# Antibody recognition of a DUF6504 domain

A tryptophan flanked by two arginines stands out on one strand of the target, a DUF6504 domain-containing protein from Chloroflexota. The binder was an antibody Fv. Nothing was tested at the bench: all structures and effects on binding were model predictions.

Target sequence: MTRLLQPAERITVDLEDGAPVRFVWRGRDHRVLYLVNRWRADAEWWRVRQWREHYKLITDSGLLLVIYYDLSREAWYVQQVYD

Starting Fv: VH: EVQLVESGGGLVQPGGSLRLSCAASGFTISNYEMHWVRQAPGKGLEWVAYINAEGGSTSYADSVKGRFTISADTSKNTAYLQMNSLRAEDTAVYYCARLRVGAIPILGDDDDYWGQGTLVTVSS VL: DIQMTQSPSSLSASVGDRVTITCRASQSRGYYRAWYQQKPGKAPKLLIYSAKRLASGVPSRFSGSRSGTDFTLTISSLQPEDFATYYCQQSLFGGLITFGQGTKVEIK

The predicted pose of the binder on its target:
């Protein structure tokens, strides 16, 4: 079962060579164990660019979720959590 | 026993079209980024295109935008590169690759895999 | 627009030599930096990923490091099988990938 967060929740992400390896979400520390998938979303017909790079991850805390980097906001967000 | 097998290369005239195939076995392509990388004779590696079938994402090098289209057929576990309006500078060995992504392990095995390449020659 | 400048373009070395190859990226934000080895007629082989991590089966004489926009591949004691061409690689958002122009390591 999938839970889409509306609005997406801003997080702090630690990077290693540009890749997310750890984040803090809802006051808890999560270490990334596996990258399941990665993709980019953009909307070239939009006047305001919404460039996002999405990461589907498995964490040491047992989460399967999607986080993304929003290029225009220069910030990371949790978008979706799988149950 | 991961394998990537490219096919569809050959001799084609400038302005012509060619479709390359990358048949994958030992893994499911929809769970990974699939890439095409080319190498002109005696030259270095040049990234060409990328597809992530799960997210529906594609991206292209500037040198091929508008002429090449990457796609995937997940039922056949095969990625494709449709090459249109071919030019002499497109002459190269074309590799299909499943490339490692980032610092963290990919679910399943985390190695790079490359095919052996297929030669495309664009000549009049 | 990502630019990768790899140096030197070629070098001659003897077995046992220490070899260092450098890449400089035009942008400081480094995504997934890697080193590849390629021998004539063969597909490239991943040596180093994430700037300094060894790929599976790669001997410990290979090492990688990074400082800002620069990253290096070092072979501490060159072996006969290490004569090849080496490429650096960087990726950014959306699978955008750039390779360096290559460094050919030849027998002296």
């Amino acid at each position: 079962m999938t839970r889409l967060l509306q609005p997406a929740e801003r997080i702090t992400v630690d990077l290693e060579d540009g890749a997310p390896v750890r984040f803090v979400w809802r006051g808890r520390d999560h270490r990334v164990l596996y990258l399941v998938n990665r993709w980019r979303a953009d909307a070239e017909w939009w006047r305001v660019r919404q460039w996002r790079e999405h990461y589907k991850l498995i964490t040491d805390s047992g989460l399967l979720l999607v986080i993304y980097y929003d290029l225009s906001r220069e910030a990371w967000y949790v978008q979706q959590v799988y149950d | 026993e991961v394998q990537l097998v490219e096919s569809g290369g050959g001799l084609v005239q400038p302005g012509g079209s060619l479709r390359l195939s990358c048949a994958a076995s030992g893994f499911t392509i929809s769970n990974y980024e699939m890439h095409w990388v080319r190498q002109a004779p005696g030259k270095g590696l040049e990234w060409v295109a990328y597809i992530n079938a799960e997210g529906g994402s594609t991206s292209y090098a500037d040198s091929v935008k508008g002429r090449f289209t990457i796609s995937a057929d997940t039922s056949k576990n095969t990625a494709y590169l449709q090459m249109n309006s071919l030019r002499a500078e497109d002459t190269a060995v074309y590799y299909c690759a499943r490339l490692r992504v980032g610092a963290i392990p990919i679910l399943g095995d985390d190695d790079d895999y490359w095919g052996q390449g297929t030669l495309v020659t664009v000549s009049s | 627009d990502i630019q990768m400048t790899q140096s030197p373009s070629s070098l001659s070395a003897s077995v046992g030599d220490r070899v260092t190859i450098t890449c400089r990226a035009s942008q400081s934000r480094g995504y997934y930096r890697a080193w590849y080895q390629q021998k004539p007629g063969k597909a490239p082989k991943l040596l180093i990923y994430s700037a300094k991590r060894l790929a599976s089966g790669v001997p410990s004489r290979f090492s990688g490091s990074r400082s800002g926009t620069d990253f290096t591949l070092t072979i501490s004691s060159l072996q006969p099988e290490d004569f090849a061409t080496y490429y650096c690689q960087q990726s950014l958002f959306g699978g955008l990938i750039t390779f360096g122009q290559g460094t050919k390591v030849e027998i002296k």

Numbering is sequential along each chain, and residues not marked heavy-chain or light-chain belong to the target. Each variant was compared with the working design, the best so far. Initially this was the starting Fv, whose position on the target was uncertain.

## Heavy-chain N31D + V101A

These substitutions added an acid to CDR-H1 and shortened a CDR-H3 side chain, at positions with no established contacts. With both made, the Fv was predicted to bind about equally well. Its placement remained uncertain, and the working design stood.

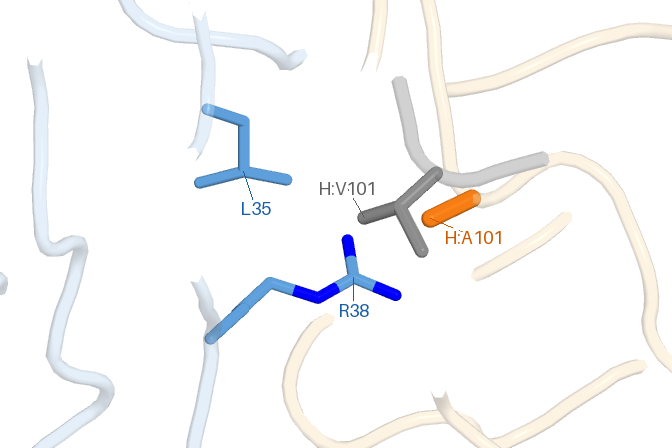
Heavy-chain V101A with target L35 and R38; close-ups show old side chains gray, new ones orange and target residues blue. The close-ups each come from a single predicted structure, whose polar contacts are dashed; some don't hold up in repeat predictions, and the text doesn't count them.

## Heavy-chain N52E + I104M

Neither the CDR-H2 amide nor the branched CDR-H3 side chain had a known partner. With glutamate and methionine in their places, the complex was expected to form less readily. No dependable contacts explained why, and the pair was dropped.

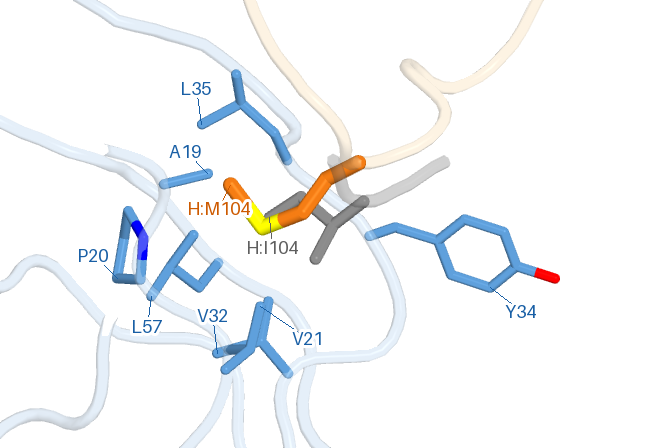
Heavy-chain I104M with target A19, P20, V32, Y34 and L35.

## Heavy-chain N31L + light-chain F93Y

Here CDR-H1 became more hydrophobic and a CDR-L3 ring gained a hydroxyl, both at positions without defined contacts. The pair left predicted affinity essentially unchanged. No binding mode emerged, and neither substitution was kept.

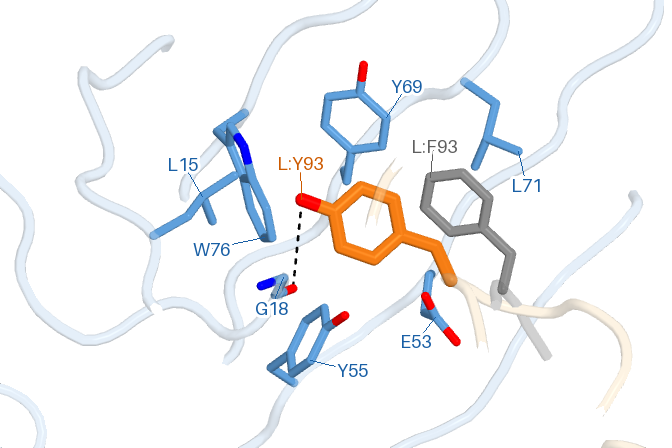
Light-chain F93Y with target E53, Y55, Y69 and L71.

## Heavy-chain Y50R + N52F + L107G + light-chain G95H

This variant altered CDR-H2, CDR-H3 and CDR-L3, none yet reliably located on the target. It amounted to a predicted setback and was discarded. The geometry stayed unresolved, leaving the cause open.

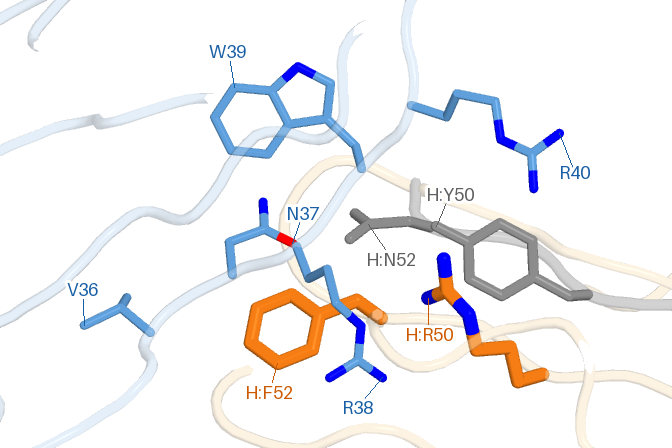
Heavy-chain N52F + Y50R with target N37, R38, W39 and R40.

## Heavy-chain G55N + S57P + light-chain Y32F + S50L

Two substitutions fell in CDR-H2 and one each in CDR-L1 and CDR-L2, all without known partners. For this binder, the set hindered modelled binding and was rejected. Losing glycine and adding proline could have restricted CDR-H2, but no reliable structure supported that inference.

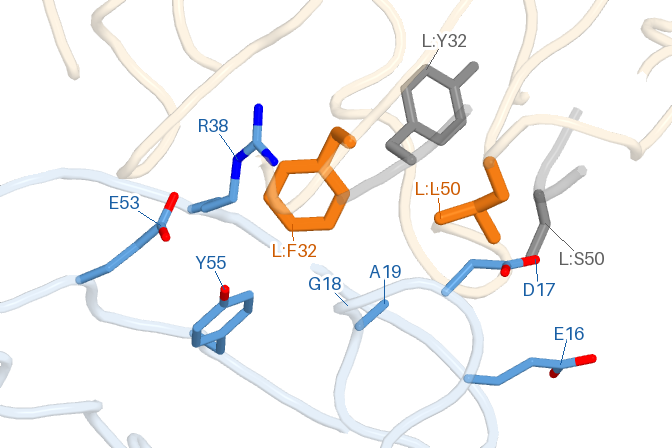
Light-chain Y32F + S50L with target E16, D17, G18 and A19.

## Heavy-chain N31D + Y32H + V101A + light-chain G95F

The first variant's pair returned, joined by a CDR-H1 histidine and a CDR-L3 phenylalanine. The original residues had no assignable contacts. So altered, the Fv was expected to bind about as well as before. It still lacked a settled orientation and was set aside.

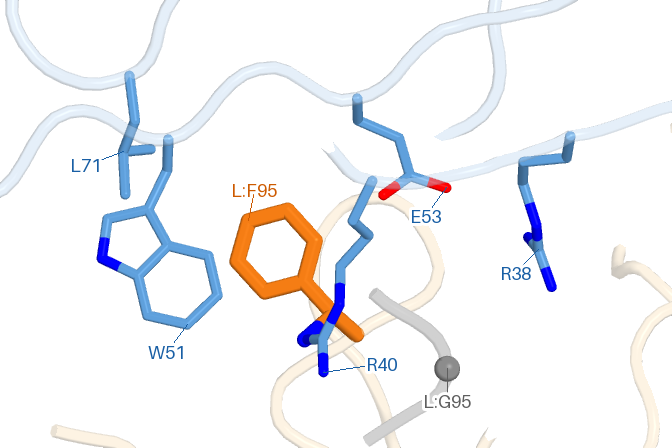
Light-chain G95F with target R38, R40 and W51.

## Heavy-chain N52D + P105T + light-chain R33Q + G95E

These substitutions made CDR-H2, CDR-L1 and CDR-L3 more negative and removed a CDR-H3 proline, all where contacts were undetermined. The complex was predicted to form less readily. Charge and loop shape could not be disentangled, and nothing was retained.

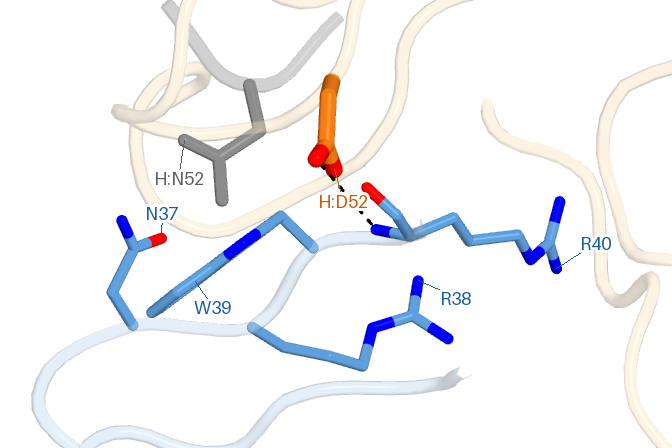
Heavy-chain N52D with target N37, R38, W39 and R40.

## Heavy-chain S59R + I104V + light-chain F93D + G94K

Three charges entered CDR-H2 and CDR-L3, while a CDR-H3 isoleucine lost a carbon. None of the old residues had a firm partner. The set lowered computed affinity and was abandoned, with no trustworthy interface to explain the loss.

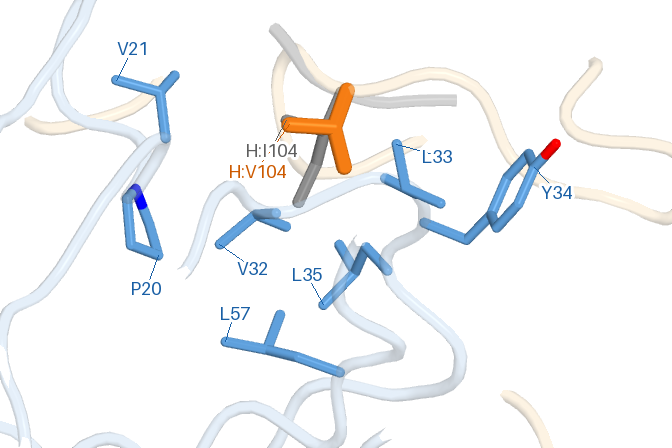
Heavy-chain I104V with target P20, V32, Y34 and L35.

## Heavy-chain N52L + T58Y + L107Y + light-chain Y31V

Tyrosines entered CDR-H2 and CDR-H3, a CDR-H2 amide became hydrophobic, and CDR-L1 lost a ring, again at positions of unknown contact. The predicted result was a setback. Docking remained ambiguous, and the starting Fv stayed the working design.

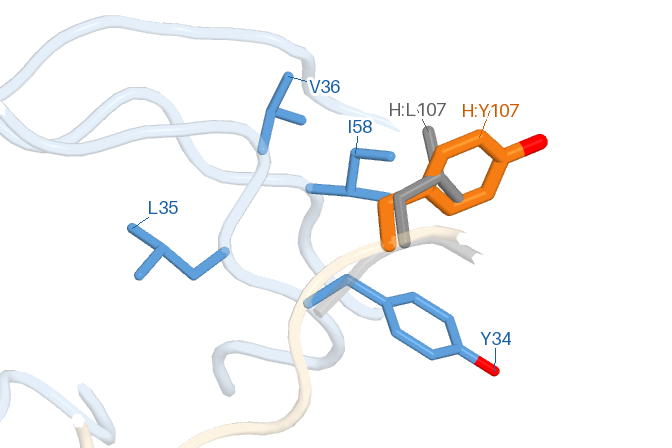
Heavy-chain L107Y with target Y34, L35, V36 and I58.

## Heavy-chain V101L + A103P + light-chain Y31S + G95Y

This variant placed leucine and proline in CDR-H3, removed a CDR-L1 ring and added one to CDR-L3. The old residues had no established contacts. Together, the substitutions helped predicted binding, and the variant became the working design.

A defined interface now appeared. The backbone of heavy-chain L101 hydrogen-bonded to R38, and heavy-chain P103 rested against E16, D17 and A19. Light-chain Y95 lay against R40, while light-chain S31 grazed D17 and G18. Proline may have stiffened CDR-H3, and aromatic rings pair well with arginine, but no substitution could be credited alone.

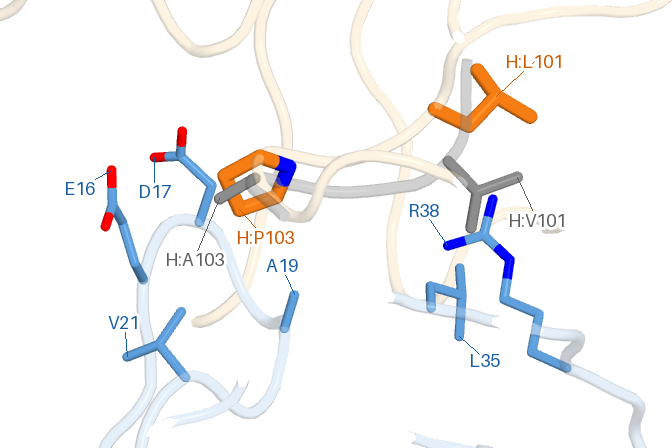
Heavy-chain A103P + V101L with target E16, D17, A19 and R38.

## Light-chain S31G + R53K

Light-chain S31 had skimmed D17 and G18, and light-chain R53, in CDR-L2, had formed a salt bridge with E16. With glycine and lysine there, the Fv was predicted to bind about equally well. The glycine only brushed D17, and the lysine brushed E16 without bridging to it. That bridge apparently contributed little, unless the glycine offset its loss. The working design was unchanged.

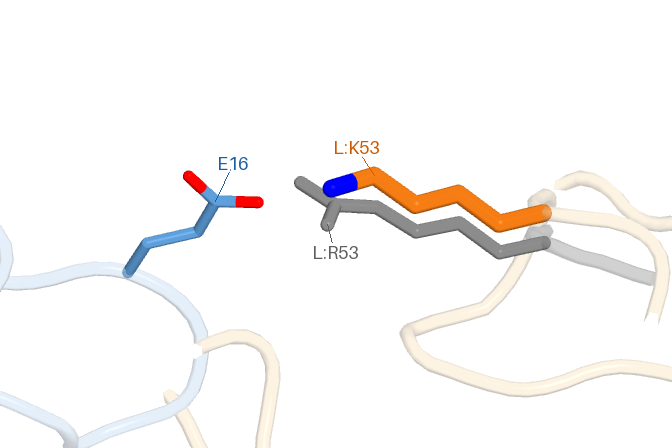
Light-chain R53K with target E16.

## Heavy-chain R100K

Heavy-chain R100, in CDR-H3, had made no persistent contact with the target. With lysine in its place, the complex was predicted to form far more readily, and the substitution was carried forward.

The lysine had no lasting partner either. Elsewhere, the heavy-chain S30 backbone gained a hydrogen bond to N37 and heavy-chain L107 settled against V36, while heavy-chain L101 lost its bond to R38. The effect was presumably indirect, perhaps because the slimmer side chain let the loops seat differently.

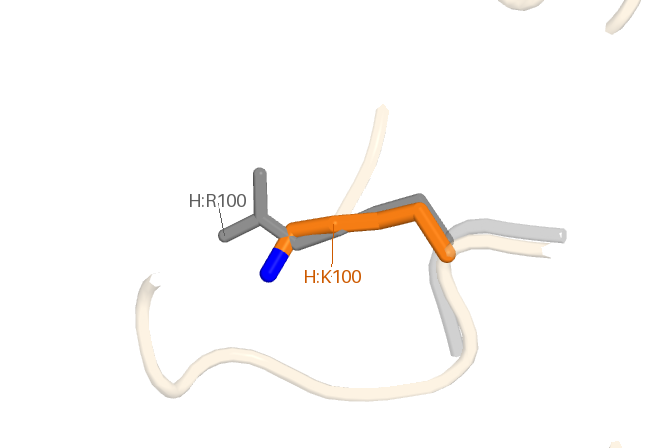
Heavy-chain R100K, with no target residue near enough to draw.

## Heavy-chain Y32H + light-chain G30R

Heavy-chain Y32 in CDR-H1 had only grazed N37, as light-chain G30 in CDR-L1 had grazed G18. The pair raised predicted affinity and joined the working design.

The histidine remained marginal, but light-chain R30 lay along L15, G18 and Y69 and formed a salt bridge with E53. Heavy-chain L101 also regained its bond to R38. Arginine's long stem and charged tip suited this mixed hydrophobic and acidic patch, making it the likelier contributor, although it was never tested alone.

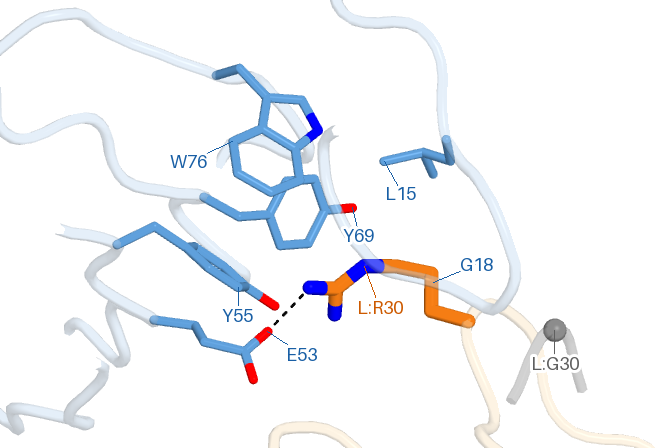
Light-chain G30R, with the old binder overlaid on the new pose, beside target L15, G18, E53 and Y69.

## Heavy-chain Y50E + N52Q + S57V + light-chain R33T

In CDR-H2, heavy-chain N52 had hydrogen-bonded to N37 and the R38 backbone while lying against W39. Heavy-chain S57 had touched R40 and bonded to its backbone. Heavy-chain Y50 had brushed W39 and R40, and light-chain R33 had brushed D17. The four substitutions were a large predicted setback and were discarded.

Heavy-chain Q52 and V57 kept the packing but lost the hydrogen bonds, and heavy-chain E54 lost its salt bridge with K56. Heavy-chain E50 gained a bridge to R40, and the light-chain T33 and A51 backbones bonded to D17. These gains apparently could not replace a network built on short polar side chains: glutamine was probably too long, and valine had no hydroxyl.

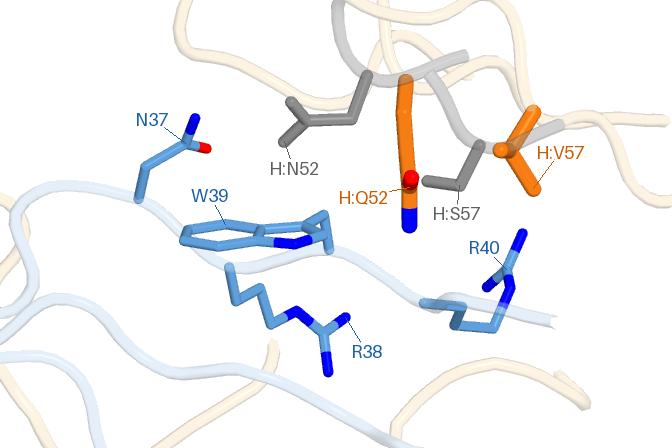
Heavy-chain N52Q + S57V with target N37, R38, W39 and R40.

## Heavy-chain E54D + I106L

Heavy-chain E54, in CDR-H2, had hydrogen-bonded to N37 and bridged to K56, while heavy-chain I106, in CDR-H3, had lightly touched L35. The pair severely hindered modelled binding and was not kept.

Heavy-chain D54 held N37 but lost K56, probably because it was one carbon shorter. Heavy-chain L106 lay more fully against L35 and the light-chain R33 backbone bonded to D17, yet heavy-chain L107 lost its packing against V36. Either substitution, or both, could have been responsible.

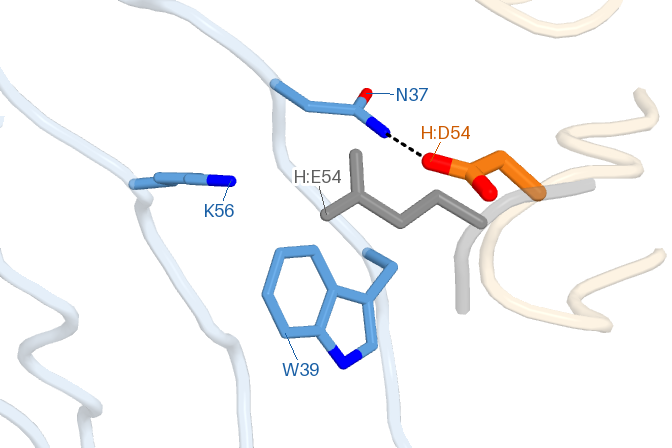
Heavy-chain E54D with target N37, W39 and K56.

## The resulting Fv

The best design carried heavy-chain Y32H + R100K + V101L + A103P and light-chain G30R + Y31S + G95Y. It was predicted to bind far better than the starting Fv, through a confidently modelled interface.

Final Fv: VH: EVQLVESGGGLVQPGGSLRLSCAASGFTISNHEMHWVRQAPGKGLEWVAYINAEGGSTSYADSVKGRFTISADTSKNTAYLQMNSLRAEDTAVYYCARLKLGPIPILGDDDDYWGQGTLVTVSS VL: DIQMTQSPSSLSASVGDRVTITCRASQSRRSYRAWYQQKPGKAPKLLIYSAKRLASGVPSRFSGSRSGTDFTLTISSLQPEDFATYYCQQSLFGYLITFGQGTKVEIK

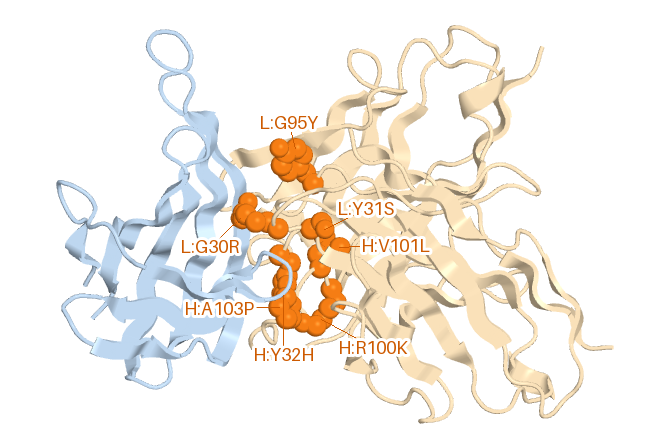
The whole final complex, with the target pale blue, the binder pale orange and side chains changed from the start as orange spheres.

## What the target asks of a binder

The predictions favored precise polar contacts along the strand from N37 to R40. Heavy-chain N52 and S57 supplied short hydrogen-bonding side chains, heavy-chain E33 paired with R38, and heavy-chain E54 supplied an acid long enough to reach K56. Light-chain Y95 set a ring against R40.

The neighboring surface suited hydrophobic CDR-H3 residues. Heavy-chain P103 met E16 and A19, heavy-chain I104 covered A19, P20, V32, Y34 and L35, and heavy-chain P105 and L107 lay against Y34 while bonding backbone to backbone with L35. Lysine was strongly favored over arginine at heavy-chain position 100, despite making no lasting contact.

Around E53, the models favored light-chain R30 for charge and packing, with light-chain F93 against E53 and L71. Light-chain R53 and framework R66 paired with E16 and D17, although the E16 bridge seemed dispensable.

The predictions argued against replacing heavy-chain N52, I104 or L107, or giving up the K56 bridge. Every variant that did so fared worse, though always alongside other changes, and new contacts to D17 did not make up for a disturbed heavy-chain interface.